The target was a nitroreductase family protein from Sporolactobacillus.

Target sequence: MVTVLKMGKGGYIPMNGEFLKVITERKSIRSFDSSQKIDRSEMKQMLQEAGRAPSALNLQPWRFLVIESDEAKKKLRPLFFNDPKLLDSCAAMVAVLGDLQASEYKDTIYDMAVSEGLMPEEVRSREVKLIASLYSSMPRDTRLTDVSFNSALAAMQLMLVARAHGYETCPLGGFDKDHFGEAFGFNKERYLSLVLIAIGKPAEKGFESIRLDVEQISKWV

Starting minibinder sequence: STDAEDEILFEDSLEFLMDFLEYHAGIDFSEEQIEFLERTLREMLKERKERGEKDDDSLYKVLADLVYKFAAEFGYDWSIFILH

Predicted structure:
């Protein structure tokens, strides 16, 4: 149902019913219309929009690999444990990796903040030095947790962004994570292979799925 | 370095670190937390000076170590930052 937006009393921002449908009607779609492709300019826009996800110190540790060619899908096939029709029919398979050395981007990110007038240059210089020292001291388990958590936020945002663009998705953990990264040129010691996201125009309605009641998973204090 | 120079370094480093934690970790410091940072930073800067260290790398190592000590002392997770 399309939600009618009304100007609320006292100037409250009304609920966006179209956005709520993007969120609440999302399903994992496992069959796509293979005749429908995604233009690279639109894929680039979707990845940019997914990249608005938040991250610690804004270090944006997620990396995207867009697998859209028949050659690249053939290369993925032996590493892909799900139905090959899903892989064959999607417009693209986007791999989300986590960069354990994302702090190498601190200078680029904070220079951009200065150039956009968001931070004074002298503050930027001192902040990147502290960030460097924090990350050189960070325990590996902490880094794995932070990188994986922050990258999952971008993965979830990409799935919602794709729906806002008229596509559907399927997130997939069933692939050879031990060999995926290096098969596609990502150093295993640096890049975590986290999830594959199939994207395309749906060729099925998708299965219904159930959620626990909020009272089962929530506590007020 | 002189005692005056040491005090300038202490005050500047403390101000920077508190601004950093307020912005990136969202901390509204209690009196106890401020006293901890002041006391601990003075001690760590004194030890740095006694080691003969004067370079920026050693200073930011002190500040990073202080962040982790602060988190441990006040029960913050080892990652205390707001996600931007």

Nothing here was measured experimentally; the structures and the effects on binding are all computational predictions.

The first step combined Y60D and A64M in the binder's third helix. Tyr60 lay against the target's Arg126, Lys129 and Leu130, hydrogen bonding to Arg126 and, through the backbone, to Ser133, while Ala64 sat against target Ser133 and Leu134. The pair likely made a far poorer binder than the parent sequence. No reliable complex emerged. Aspartate could not cover the surface that the ring had, and methionine may have been too long for the alanine's space.

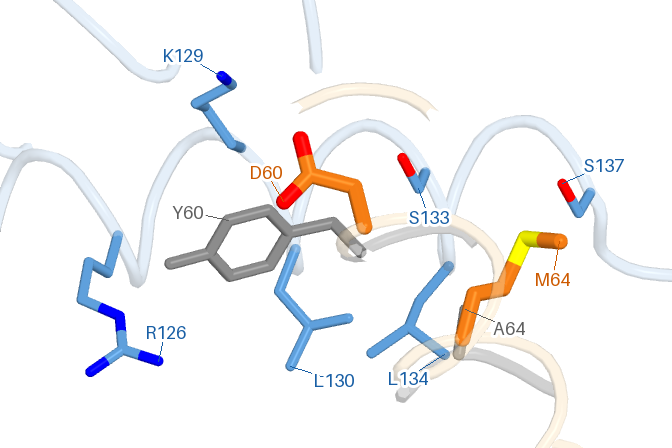
Y60D and A64M near target Arg126, Lys129, Leu130, Ser133 and Leu134, with old side chains in gray, new ones in orange and target residues in blue. Here and below, any dashes link polar atoms that lie close in one sampled model; the text goes by what most predictions agree on, which may be fewer bonds.

Next came L63H and F81Q. Leu63, in the third helix, only grazed target Leu130, and Phe81, in the binder's C-terminal loop, rested on target Leu57. Versus the parent sequence, this variant was probably the weaker binder. His63 remained marginal, Gln81 merely brushed target Ala56 and Leu57, and the binder's Phe20 lost touch with target Ile131. A polar amide was presumably worse company for a leucine than the ring had been.

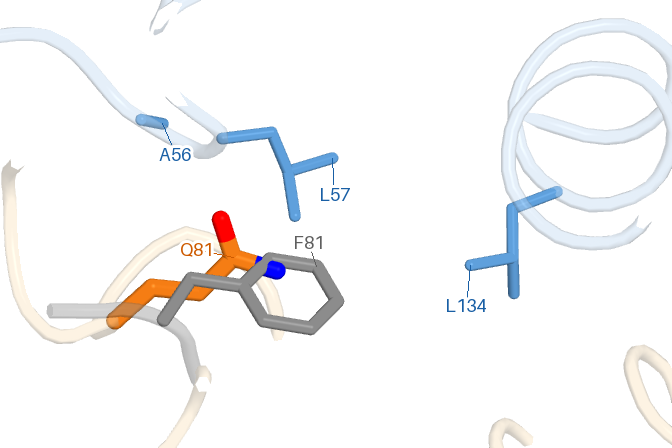
F81Q beside target Ala56, Leu57 and Leu134.

L17K and W78H followed. Leu17, in the first helix, made only glancing contact with target Leu130, whereas Trp78, in the loop, leaned on target Thr142 and Thr145. When binding to the target was modelled, the variant bound much less strongly than the parent sequence. It found no convincing docked position. The lysine may have put a charge where the binder's own helices packed together, and histidine offered less nonpolar surface than tryptophan.

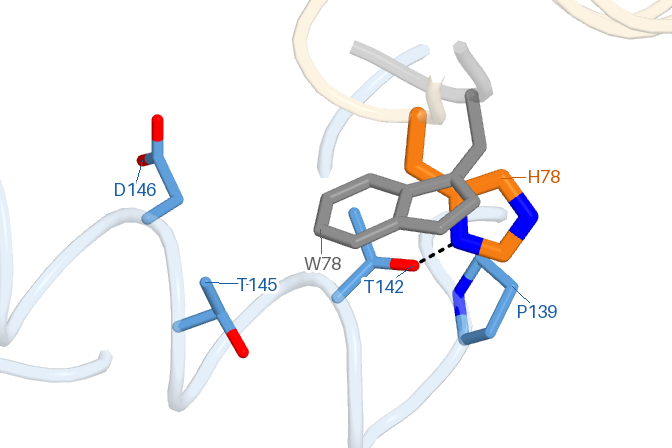
W78H with target Pro139, Thr142, Thr145 and Asp146.

The fourth step paired F20Y with S79N. From the first helix, Phe20 reached target Leu57, Glu127, Leu130, Ile131 and Leu134, and in the loop Ser79 hydrogen bonded to target Asp146. The prediction was that these mutations may render the binder less potent than the parent sequence. Tyr20 no longer met Leu57 or Ile131, and Asn79 lost the hydrogen bond. The added hydroxyl was probably awkward in so greasy a site, although either loss could have mattered.

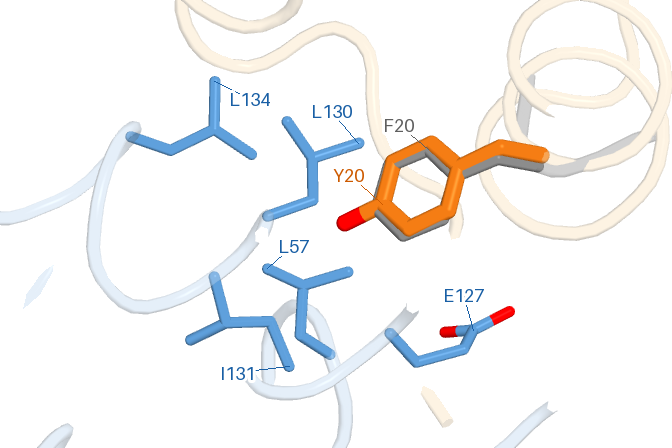
F20Y among target Leu57, Glu127, Leu130, Ile131 and Leu134.

L63H, at the position skimming target Leu130, was then tried with Y68L. Tyr68, in the third helix, lay on target Leu134 and hydrogen bonded to its backbone. This combination likely gave a much poorer binder than the parent sequence. The complex could not be modelled with confidence. Since His63 had earlier been compatible with docking, suspicion fell on Leu68, whose side chain could not make that hydrogen bond, though it was never tested alone.

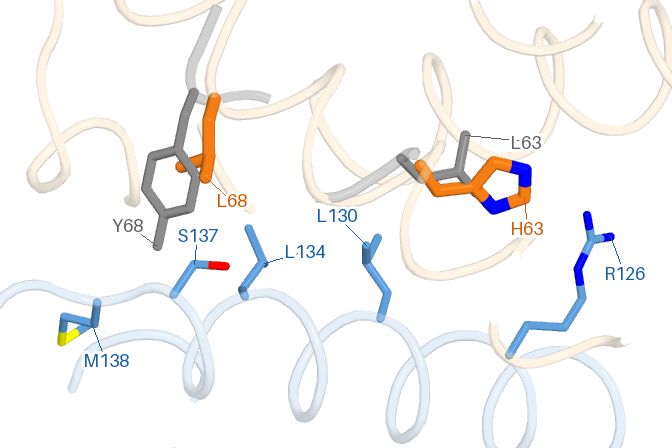
Y68L and L63H near target Arg126, Leu130, Leu134, Ser137 and Met138.

W78A and L83W both changed the loop, where Trp78 met target Thr142 and Thr145, and Leu83 nestled against target Pro54, Ser55, Ala56 and Phe149. Compared with the parent sequence, the variant was probably the weaker binder. Ala78 touched target Pro139 and Thr142, and Trp83 kept the leucine's partners while extending to Asn150 and Leu153. That extra reach may have failed to repay the loss of the indole at 78, or may itself have crowded the site.

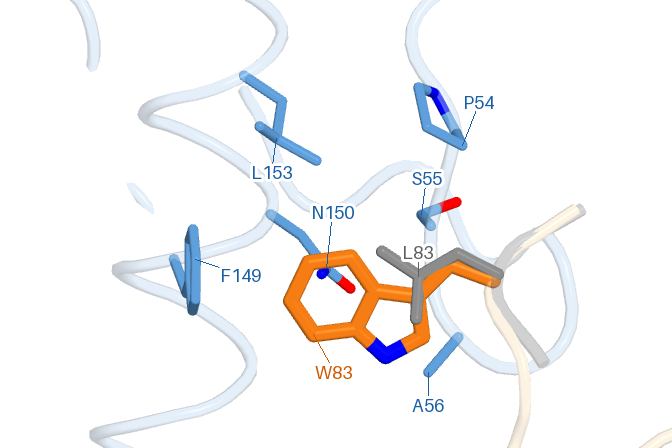
L83W with target Pro54, Ser55, Ala56, Phe149, Asn150 and Leu153.

The seventh step made Y60Q and L83F, replacing the binder's tyrosine on target Arg126, Lys129 and Leu130 and its leucine beside target Pro54 to Ala56 and Phe149. The variant was computed to bind the target less strongly than the parent sequence. Gln60 retained Lys129 and the backbone bond to Ser133 but gave up Arg126 and Leu130, a plausible cost of removing the ring. Phe83 reached target Asn150 and Leu153 as tryptophan had, again with no net benefit.

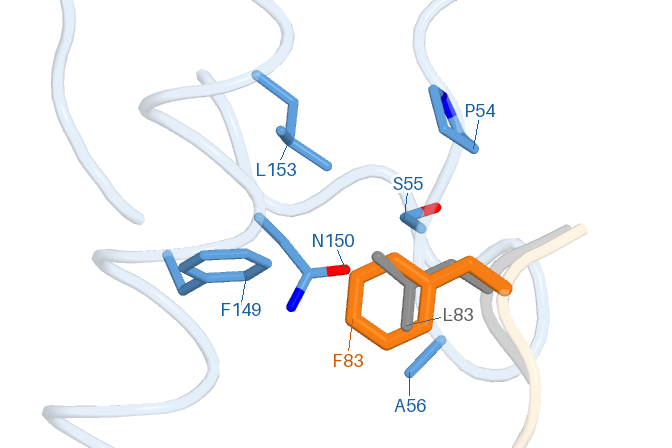
L83F with target Pro54, Ser55, Ala56, Phe149, Asn150 and Leu153.

A64L and W78Y came next, altering the alanine facing target Ser133 and Leu134 and the tryptophan on target Thr142 and Thr145. By prediction, they may leave the binder far less potent than the parent sequence. No dependable binding mode was found. Even alanine at 78 had allowed docking, so the likelier cause was Leu64, which, like methionine before it, may have wedged the binder's helix away from the target's.

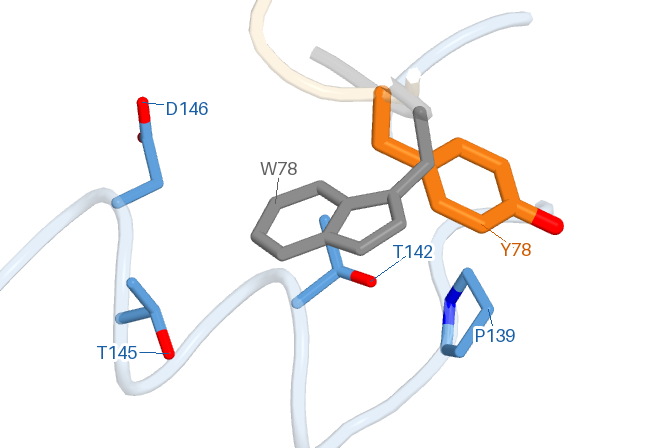
W78Y with target Pro139, Thr142, Thr145 and Asp146.

F20L was then joined with A64V. Both original residues touched target Leu134, with Phe20 also covering Leu57, Glu127, Leu130 and Ile131, and Ala64 abutting Ser133. The result was likely a far poorer binder than the parent sequence. The model gave no trustworthy arrangement of the two chains. Leucine may have underfilled the hydrophobic patch, while even valine, branched and less comfortable in a helix, may have been too much at 64.

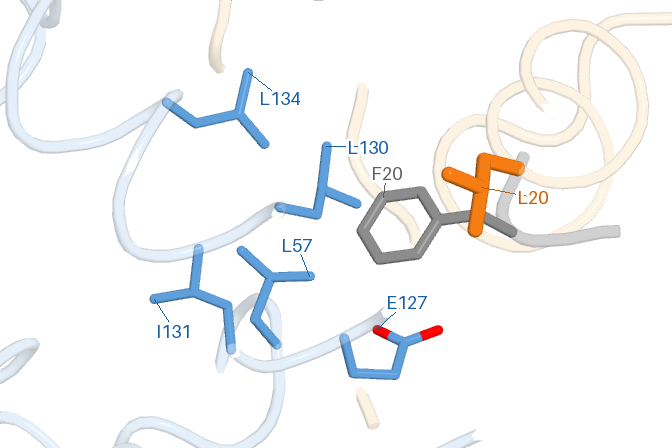
F20L among target Leu57, Glu127, Leu130, Ile131 and Leu134.

The tenth step introduced Y23R and H84K. Tyr23, in the first helix, had no persistent contact with the target. The terminal His84 lay against target Leu57 and Asn58 and made a backbone-to-backbone hydrogen bond with Ser55. Versus the parent sequence, this variant was probably the stronger binder, and it became the new parent. Arg23 formed a salt bridge with target Glu127, against which the binder's His24 now also settled. Lys84 kept the backbone bond but shed the histidine's packing. Pairing an idle position with a nearby carboxylate seemed the likeliest source of the gain, though the two mutations were not separated.

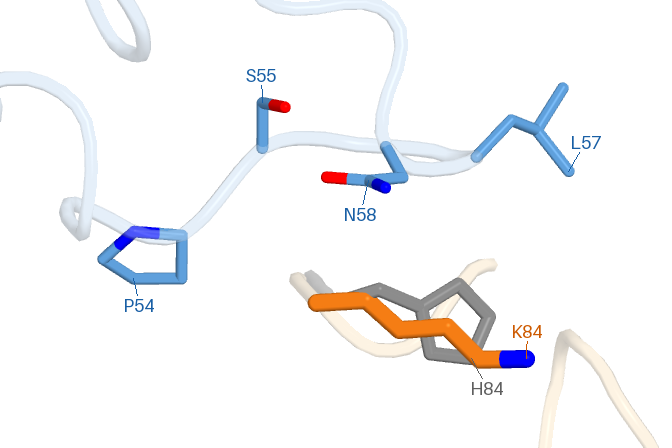
H84K beside target Pro54, Ser55, Leu57 and Asn58.

On that background came I82T and L83T. In the loop, Ile82 only brushed target Ser55, Ala56 and Leu57, while Leu83 sat against target Pro54 to Ala56 and Phe149. In the calculations, the variant bound the target more strongly than the parent sequence, and both threonines were carried forward. Thr82 now rested on Pro54 and Ser55, Thr83 scarcely touched Ser55, and the binder's Lys84 lost its backbone bond. In exchange, the binder gained hydrogen bonds from Phe81 to target Leu57, backbone to backbone, and from Trp78 to target Tyr135, while Tyr60 recovered its backbone bond to Ser133. The smaller, more polar residues apparently let the loop reseat itself.

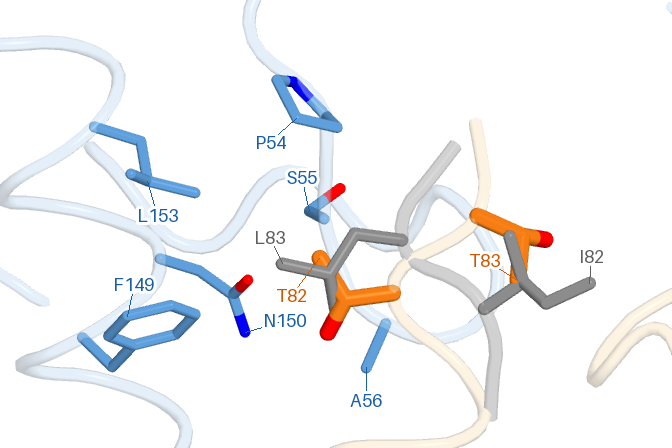
I82T and L83T near target Pro54, Ser55, Ala56 and Phe149.

F16Q and K84W were tried next. Phe16, in the first helix, spanned target Arg126, Glu127 and Leu130, whereas Lys84 by now only skirted target Ala53 to Ser55 and Asn58. These mutations were predicted to make the binder much less potent than the parent sequence. Gln16 held on to Arg126 alone, and the binder's Tyr60 lost its hydrogen bond to that arginine. Trp84 did lie against target Leu57 and Asn58, and binder Trp78 gained a bond to target Asp146, but these probably could not offset the loss of an aromatic ring over Leu130.

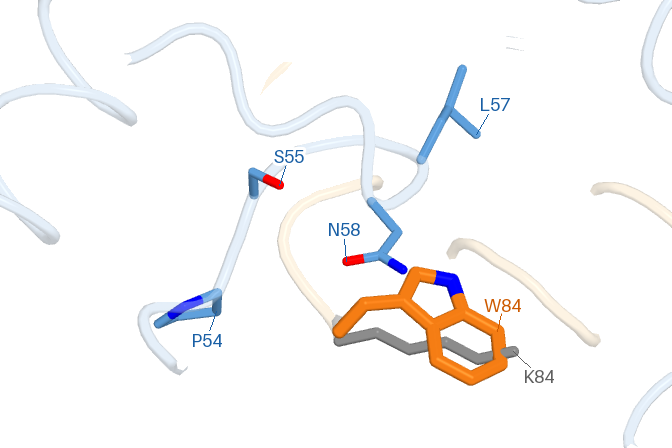
K84W beside target Pro54, Ser55, Leu57 and Asn58.

The thirteenth step made F20W and F81Y. Phe20 occupied the patch around target Leu57, Leu130, Ile131 and Leu134, and Phe81 lay on target Ala56 and Leu57, with its backbone bond to the latter. The pair likely produced a far poorer binder than the parent sequence. Trp20 hydrogen bonded to target Glu127 but, like tyrosine, lost Ile131. Tyr81 made no lasting contact, and the bond from binder Trp78 to target Tyr135 disappeared. Both sites seemed to suit a plain phenyl ring better than a larger one bearing a polar group.

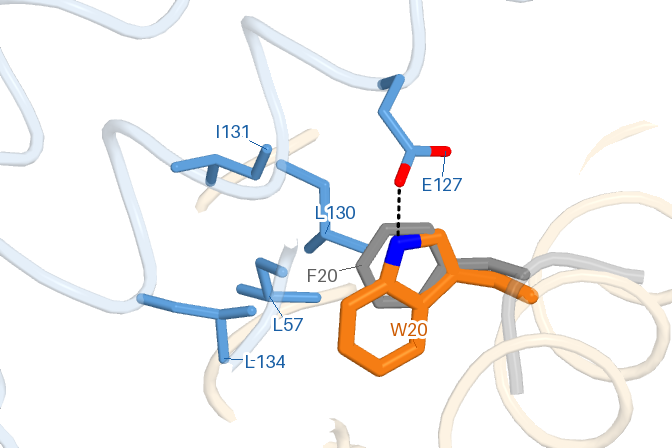
F20W among target Leu57, Glu127, Leu130, Ile131 and Leu134.

V67G and T82S followed. Val67, in the third helix, pressed on target Leu134, and Thr82 on target Pro54 and Ser55. Against the parent sequence, this variant was probably much the weaker binder. Gly67 left Leu134 untouched, Ser82 only grazed target Ala56 and Leu57, and the binder's Phe81 slipped off Ala56. Each mutation removed nonpolar surface, and glycine may also have loosened the helix.

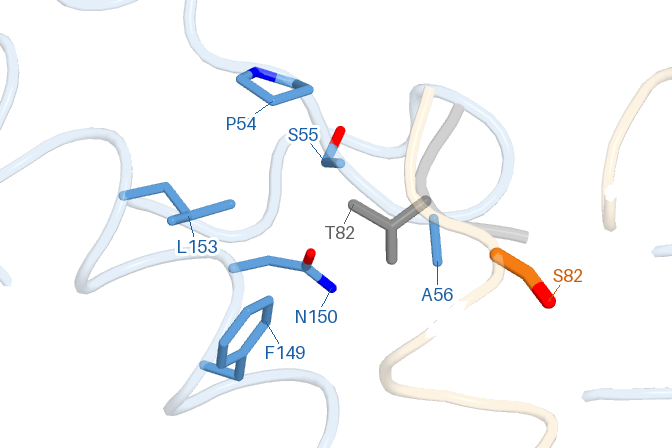
T82S near target Pro54, Ser55, Ala56 and Phe149.

R23M and T82N replaced the arginine paired with target Glu127 and the threonine on target Pro54 and Ser55. Modelled against the target, the variant bound less strongly than the parent sequence. Uncharged Met23 made no regular contact, and Asn82 only skimmed target Ser55 to Leu57. The hydrogen bonds from binder Trp78 to target Tyr135 and from binder Phe81 to target Leu57 both went. This suggested that the salt bridge, the threonine-seated loop or both had been contributing.

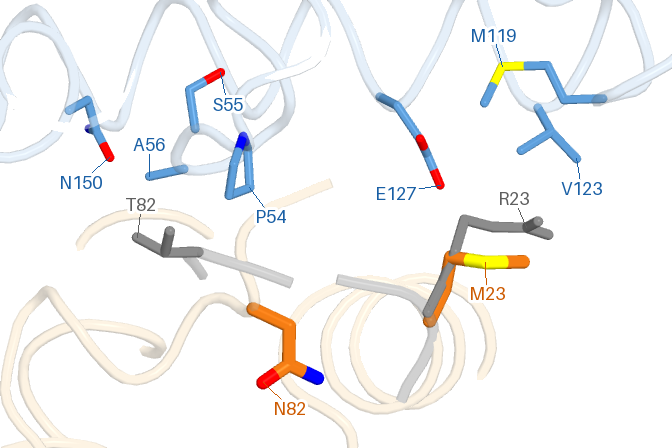
T82N and R23M with target Pro54, Ser55, Ala56, Val123 and Glu127.

D12P was then combined with A64V. Asp12, in the first helix, formed a salt bridge with target Arg126, and Ala64 still faced target Ser133 and Leu134. According to the prediction, the two may render the binder far less potent than the parent sequence. No credible complex was obtained. Proline removed the charge and could have distorted the helix, and, as before, a larger residue at 64 coincided with failure to dock.

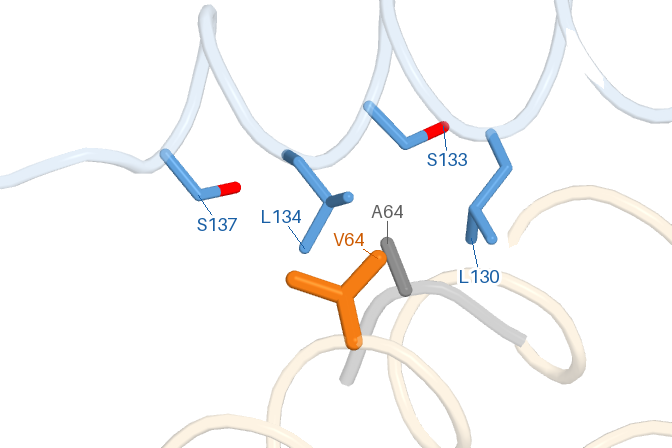
A64V facing target Leu130, Ser133, Leu134 and Ser137.

The best design overall came from the eleventh step and carried Y23R, I82T, L83T and H84K. It was predicted to bind far better than the starting design, with a confidently modelled interface.

Its sequence was: STDAEDEILFEDSLEFLMDFLERHAGIDFSEEQIEFLERTLREMLKERKERGEKDDDSLYKVLADLVYKFAAEFGYDWSIFTTK

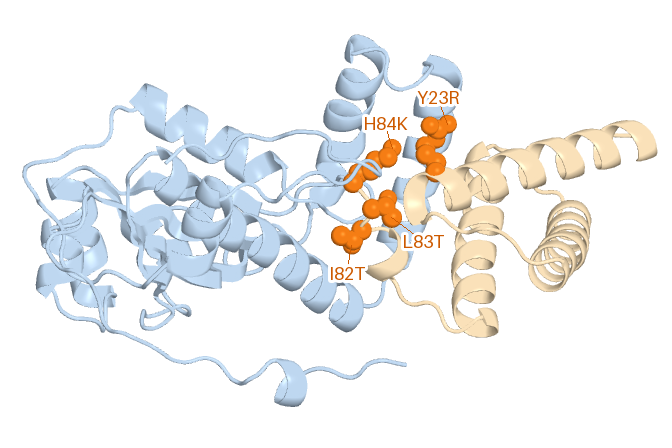
The whole final complex, with the target in pale blue, the binder in pale orange and the side chains that differ from the start as orange spheres.

Taken together, the predictions favored a binder that covered the target's Leu57, Leu130, Ile131 and Leu134 with well-fitted hydrophobic side chains: phenylalanine at binder positions 16, 20 and 81, valine at 67, and tyrosines at 60 and 68 that also made hydrogen bonds. Around that patch they favored complementary charges, with binder Asp12, Arg23 and Asp56 meeting target Arg126, Glu127 and Lys129, respectively. In the loop they favored Trp78 against target Tyr135 and Thr142, and threonines at 82 and 83, with Thr82 on target Pro54 and Ser55. They disfavored anything larger than alanine at 64, polar groups on the rings at 20 and 81, and proline or glycine at the helical contacts, and showed no net reward for bulky aromatics at 83 or 84. Because every step changed two residues, these preferences remained inferences, best supported where a pattern recurred with different partners.